Q: The target is a Roadblock/LAMTOR2 domain-containing protein from Neisseriaceae, with this sequence: MFMNAQMIQLTLNELNASSEDILASALISNDGLPVVTALSADVDGDRVGGMTAALLSLGTRVTKELRCGNMNQVIVRGDEGYLLLLEANEEMVLVVTAKEDAKLGLILFQARSAIKNLWN

The starting design is a 77-residue minibinder: MTKEQLLAQADRRRPRVKARVKDILDSGLSPEEKKKKLKRVLEVVELARQAYGKDDAEVLKKYNELVEYVEREIERL

Backbone model:
């Protein structure tokens, strides 16, 4: 499927709208640079990209060291929200932030559905 | 984003894309698998071009050069 930045933007906007518990999302290349973002205006997408790459790098090292196989997601829970990093393909990761009272399983399902829509 | 920010972002992307391409080319993968992975890298750069290069010719030129670089490496396989 030929990928289009505008279609990806619509997919991210729809993901954010699919649940009042989803705060923001972004498609970020694994080297830490944004590709398409649906973030709040006051959030620096380049900083999100850099922090995402750092988490992916550490997660990959941990899964290798502890023999957990290939890393495909990172979940960070804070007392005011979740950060989800989901493998979108070999070169990109989907970042999703959600409210602290979000049902994690539902957010994961919606985020993975958005990833499938990127490829159709 | 300002023009200055867009130029800086493109400049940061260039060495990272080149490093990723080199890593793929230096791998032990078959030429067919290398081509598949490079096409994924190309998709990233093409999407970035669409997202960040649409409103400024100088930014667009940086992304066009990067797309052409990845395309040339694919054709060499």

How does it sit on the target?

A: All structures and outcomes here are computed, and none is measured. Binder helix 1 is polar at the interface: Q9 and R12 reach target D46, R13 and R16 lie along target D31, L33 and P34, and R20 pairs with target E91. On helix 2, K37 pairs with target E90, V41 and V44 rest against target E91 and M92, L47 and Q50 cover the area around target A5, and Y52 meets target P34 and V35.

Q: With that as the parent sequence, what does R16L in helix 1 do?

A: Predicted affinity is much lower. Leucine still lies against target D31 and L33, but its hydrocarbon side chain cannot make arginine's hydrogen bond to the D31 backbone, which probably explains the loss.

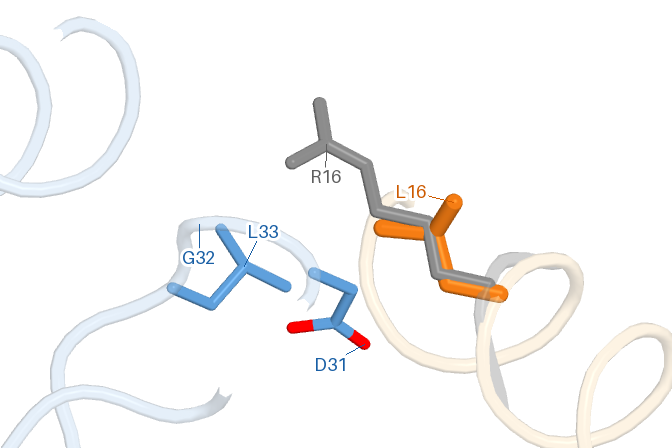
R16L, with the old side chain in gray, the new one in orange, and target D31, G32 and L33 in blue. Here and below, any dashes link polar atoms that lie close in one sampled model; the text follows the consensus of the predictions, so the two can differ.

Q: And R13Y, a turn away?

A: This design is far inferior by the score. Tyrosine keeps the contact with target L33 but loses arginine's hydrogen bond to the backbone of target P34. That bond may anchor helix 1, though packing also shifts elsewhere.

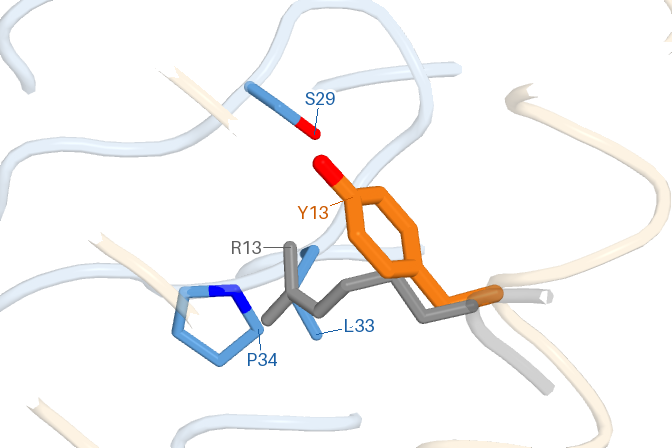
R13Y beside target S29, L33 and P34.

Q: How does R12N fare on the same helix?

A: It is predicted to be harmful. The short, neutral asparagine gives up the salt bridge to target D46 and only grazes target L33, while binder Y52 loses its packing against target P34. Which change matters is unclear.

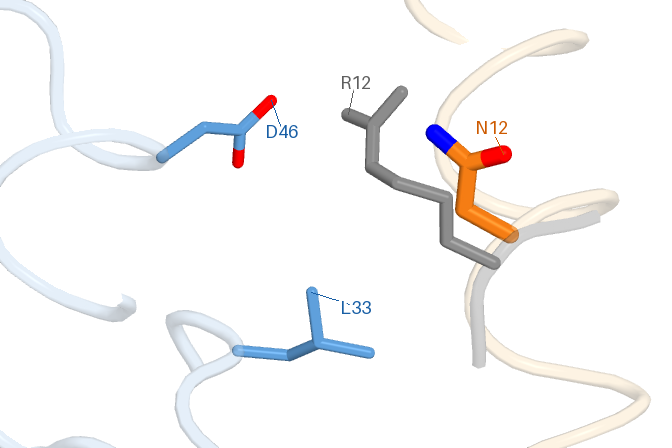
R12N with target L33 and D46.

Q: What about Y52I in helix 2?

A: The design is expected to be a weaker binder. Tyrosine rests on the target's strand at P34 and V35 and hydrogen-bonds to their backbone. Isoleucine, shorter and without a polar group, makes no lasting contact.

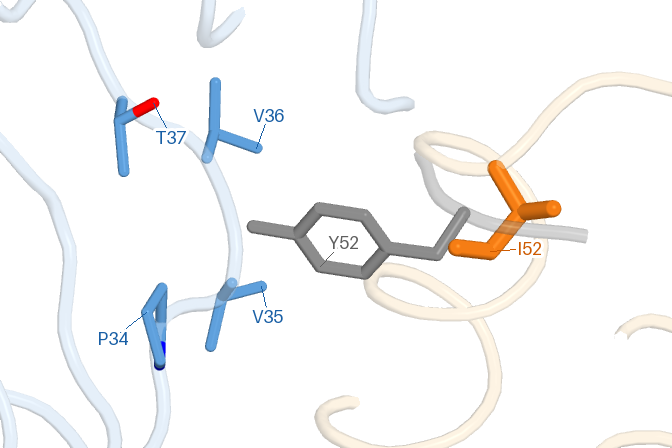
Y52I near target P34, V35, V36 and T37.

Q: What comes of R40P, also in helix 2?

A: Predicted affinity is higher, and this becomes the parent sequence. Arginine only brushes target N89, E90 and E91, whereas proline settles against E91, and binder V44 gains contact with target S29. Proline often disrupts helices, but here its compact ring may allow a closer fit.

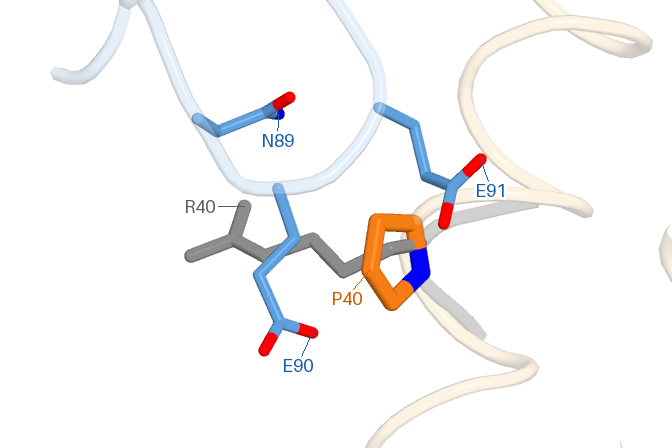
R40P beside target N89, E90 and E91.

Q: What if helix 1 takes Q9K and R12Y together?

A: The pair is predicted to be very harmful. At target D46, binder K9 forms a salt bridge in place of glutamine's hydrogen bond, while Y12 leaves D46 for target L33 and the D31 backbone. Binder R13 gains bonds to target S29 and D31, but both R13 and R16 lose their hydrogen bonds to the target backbone. That rearrangement may be the cost, though neither substitution can be blamed alone.

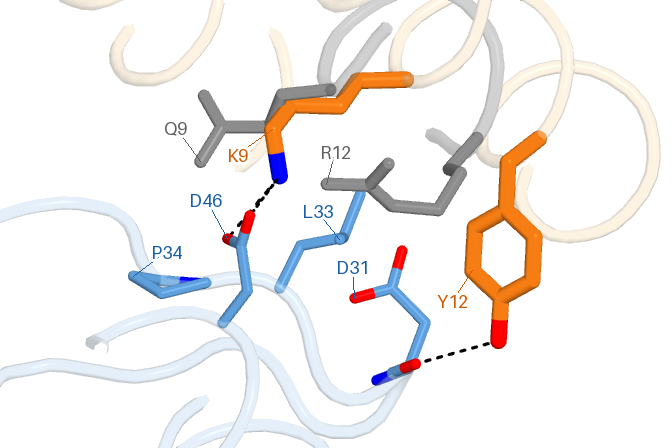
Q9K and R12Y with target D31, L33, P34 and D46.

Q: And K37R with Y52W, in helix 2?

A: Predicted affinity is about the same, so the parent sequence stays. Binder R37 loses lysine's salt bridge to target E90. Tryptophan, much like tyrosine, lies on target P34 and hydrogen-bonds to the strand's backbone. Another aromatic donor may therefore serve here, although the substitutions could be offsetting each other.

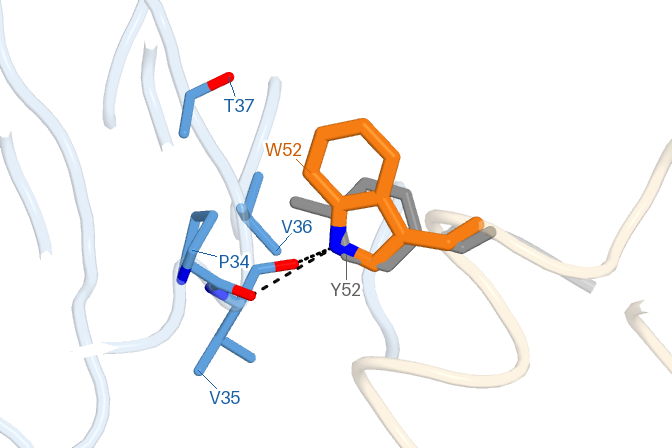
Y52W near target P34, V35, V36 and T37.

Q: How does E43W in helix 2 compare?

A: It is inferior by the score. Glutamate lies against target M3, while tryptophan contacts target M1 instead. The bulky ring may fit poorly beside the target's N-terminus.

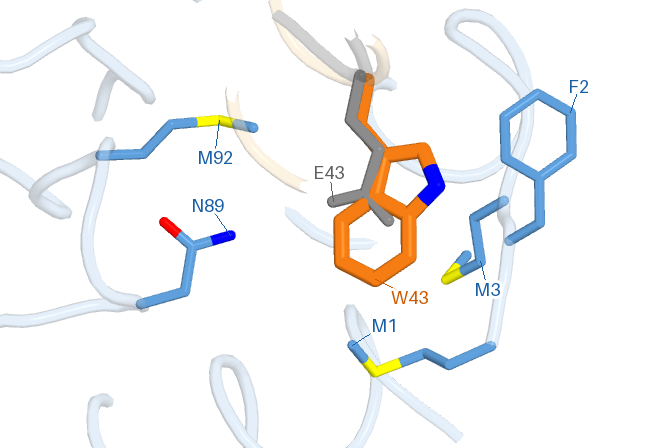
E43W among target M1, F2, M3, N89 and M92.

Q: What does A51Y do, farther along that helix?

A: It is predicted to be helpful and joins R40P in the parent sequence. Alanine scarcely reaches target A5 and V35. Tyrosine fits against target A5, Q9 and V36 and hydrogen-bonds to target Q9 and T37, including the T37 backbone, so it probably gains by engaging unused surface. Meanwhile, binder Y52 moves its backbone hydrogen bond from target V35 to P34.

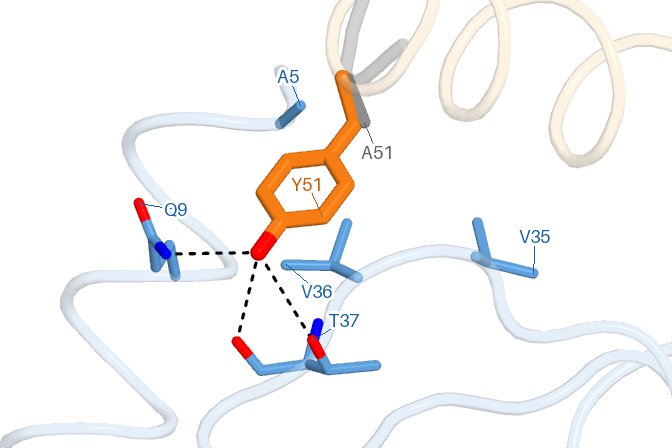
A51Y with target A5, Q9, V35, V36 and T37.

Q: Back on helix 1, what about R16N?

A: It is predicted to be harmless, but is not carried forward. Asparagine loses contact with target L33 yet still hydrogen-bonds to target D31, and binder R13 gains a bond to target S29. Set beside R16L, this suggests that a polar link to D31 matters more than length or charge.

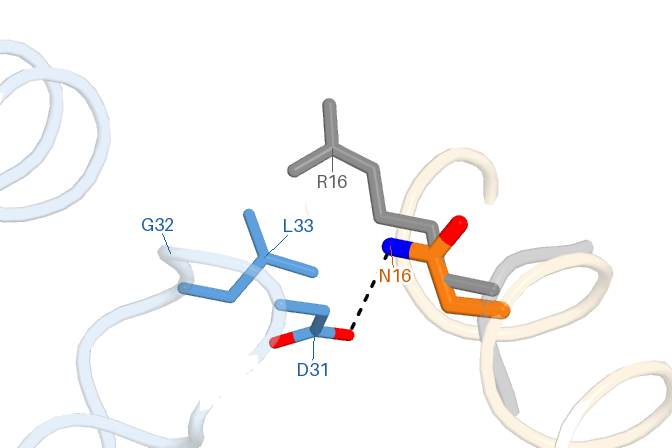
R16N beside target D31, G32 and L33.

Q: What happens with Y52M in helix 2?

A: Predicted affinity is lower. Methionine preserves the packing against target P34 but loses target V35 and the backbone hydrogen bond, and binder Y51 comes away from target A5. Hydrophobic contact alone seems insufficient here.

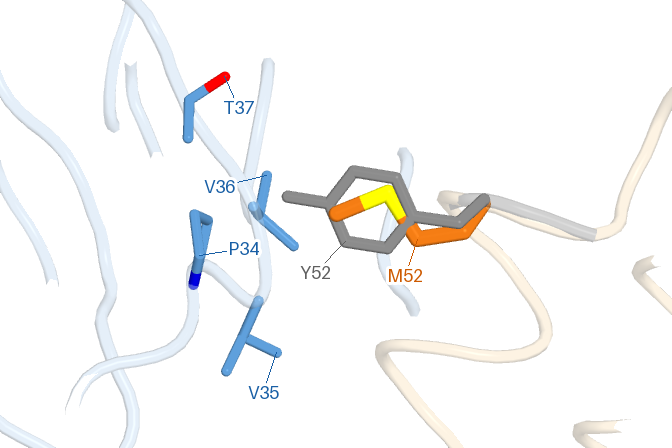
Y52M near target P34, V35, V36 and T37.

Q: And E71K, in helix 3?

A: The design is about level by the score, and the parent sequence stands. Neither side chain has a persistent contact with the target, which probably explains why reversing the charge matters so little.

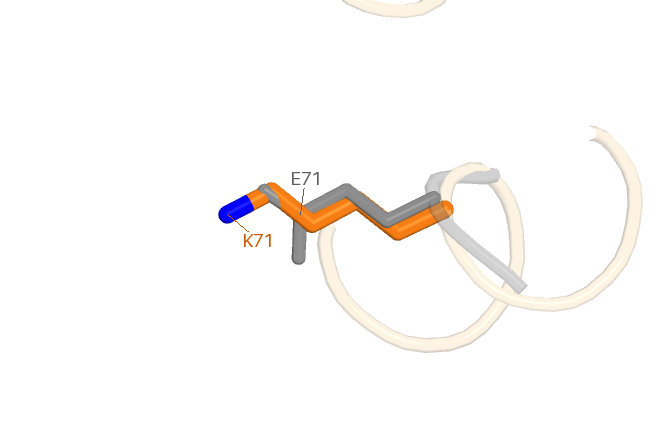
E71K, with no target residue close enough to be drawn.

Q: What does reversing a charge in helix 1 do, with R12E?

A: Predicted affinity hardly changes, and arginine is retained. Glutamate loses the salt bridge and puts a like charge near target D46, though it rests against target L33. The bridge appears dispensable in this parent sequence, so its loss alone is a doubtful explanation for R12N.

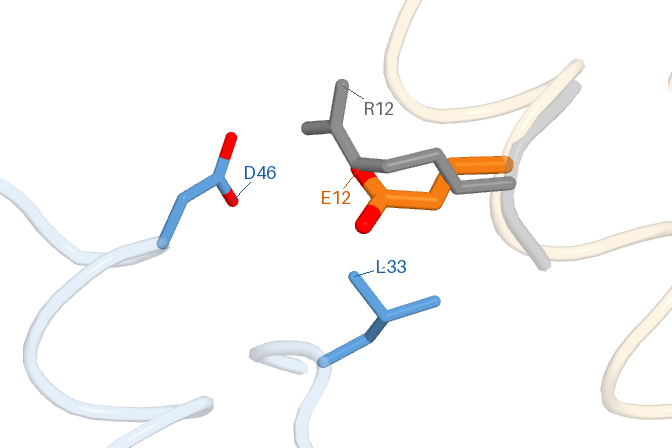
R12E with target L33 and D46.

Q: How about Y52L in helix 2?

A: This is expected to be a much weaker binder. Leucine only skims target P34 and V35, the backbone hydrogen bond disappears, and binder Y51 again loses target A5. This fits a need for a ring with a hydrogen-bond donor, though the contacts do not explain why leucine costs more than isoleucine.

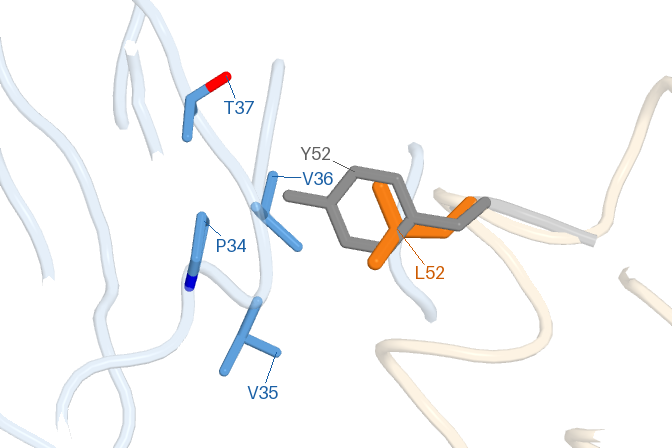
Y52L near target P34, V35, V36 and T37.

Q: What follows from Q9R in helix 1 together with Y51T in helix 2?

A: The design is superior by the score and becomes the parent sequence. Binder R9 replaces a hydrogen bond to target D46 with a salt bridge and also leans on target P34. Threonine trades tyrosine's broad contacts for a hydrogen bond to the backbone of target V35. Binder Y52 bonds there too, and binder R13 gains target S29. Charge pairing and backbone bonding may both contribute, but their effects cannot be separated.

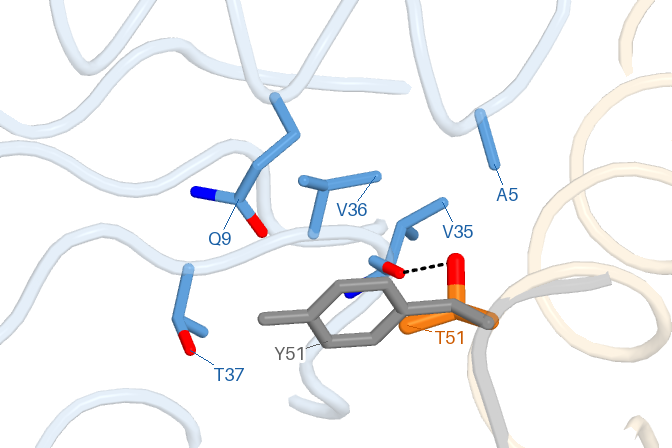
Y51T with target A5, Q9, V35, V36 and T37.

Q: What is the effect of E43L in helix 2?

A: The substitution is predicted to be harmless, and it is not adopted. Glutamate, now against target F2, gives way to a leucine against target M92 and W119. A moderately sized hydrophobic side chain seems tolerated without adding anything.

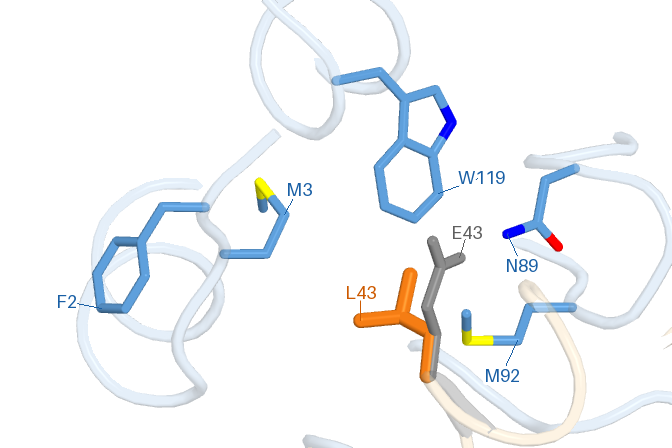
E43L among target F2, M3, N89, M92 and W119.

Q: And R12K in helix 1?

A: It is expected to bind about as strongly, leaving the parent sequence unchanged. Lysine keeps the positive charge but exchanges the salt bridge to target D46 for packing against target L33. As with glutamate, that packing may compensate in a way that asparagine's glancing contact does not.

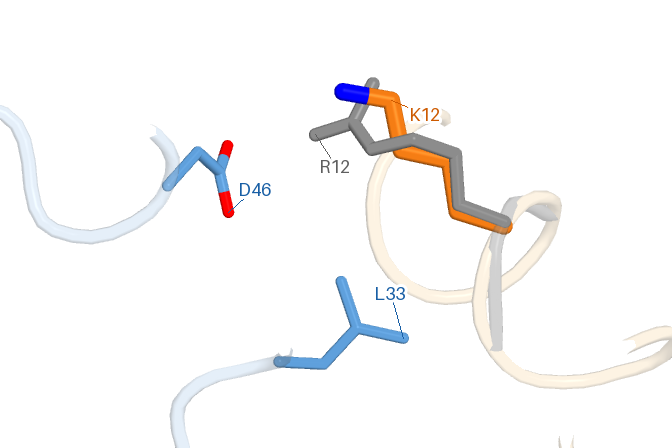
R12K with target L33 and D46.

Q: Which design is best overall?

A: The one carrying Q9R, R40P and A51T relative to the start: MTKEQLLARADRRRPRVKARVKDILDSGLSPEEKKKKLKPVLEVVELARQTYGKDDAEVLKKYNELVEYVEREIERL

Its predicted affinity is far higher than the starting design's, and its interface is modelled with confidence.

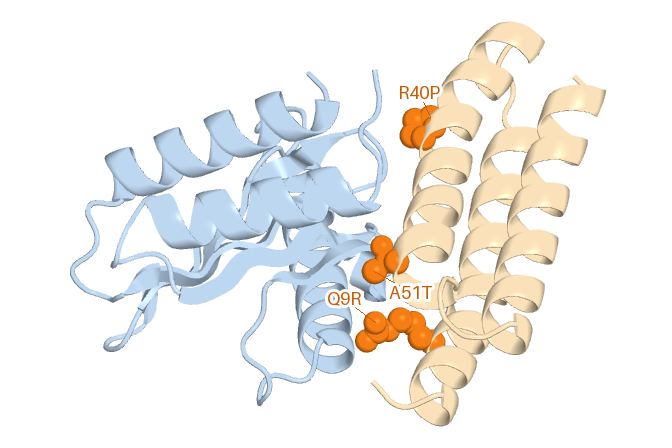
The whole final complex, with the target in pale blue, the binder in pale orange and the side chains that differ from the start as orange spheres.

Q: What does this target want from a binder?

A: The predictions favor hydrogen bonds to the target backbone from D31 to V35, surrounded by packing. On the binder, that means arginine at 13, a polar side chain at 16 that can bond to target D31, and an aromatic donor at 52, either tyrosine or possibly tryptophan. Position 51 suits a hydroxyl-bearing residue: tyrosine, or threonine when paired with R9 facing target D46. Proline is favored at 40, against target E91. Binder V41, V44 and L47 supply hydrophobic packing, though alternatives there are untested.

Binder position 12 accepts arginine, lysine or glutamate, and 43 accepts glutamate or leucine. The predictions disfavor aliphatic side chains at 52, leucine at 16, tyrosine at 13, asparagine at 12, tryptophan at 43, and K9 combined with Y12.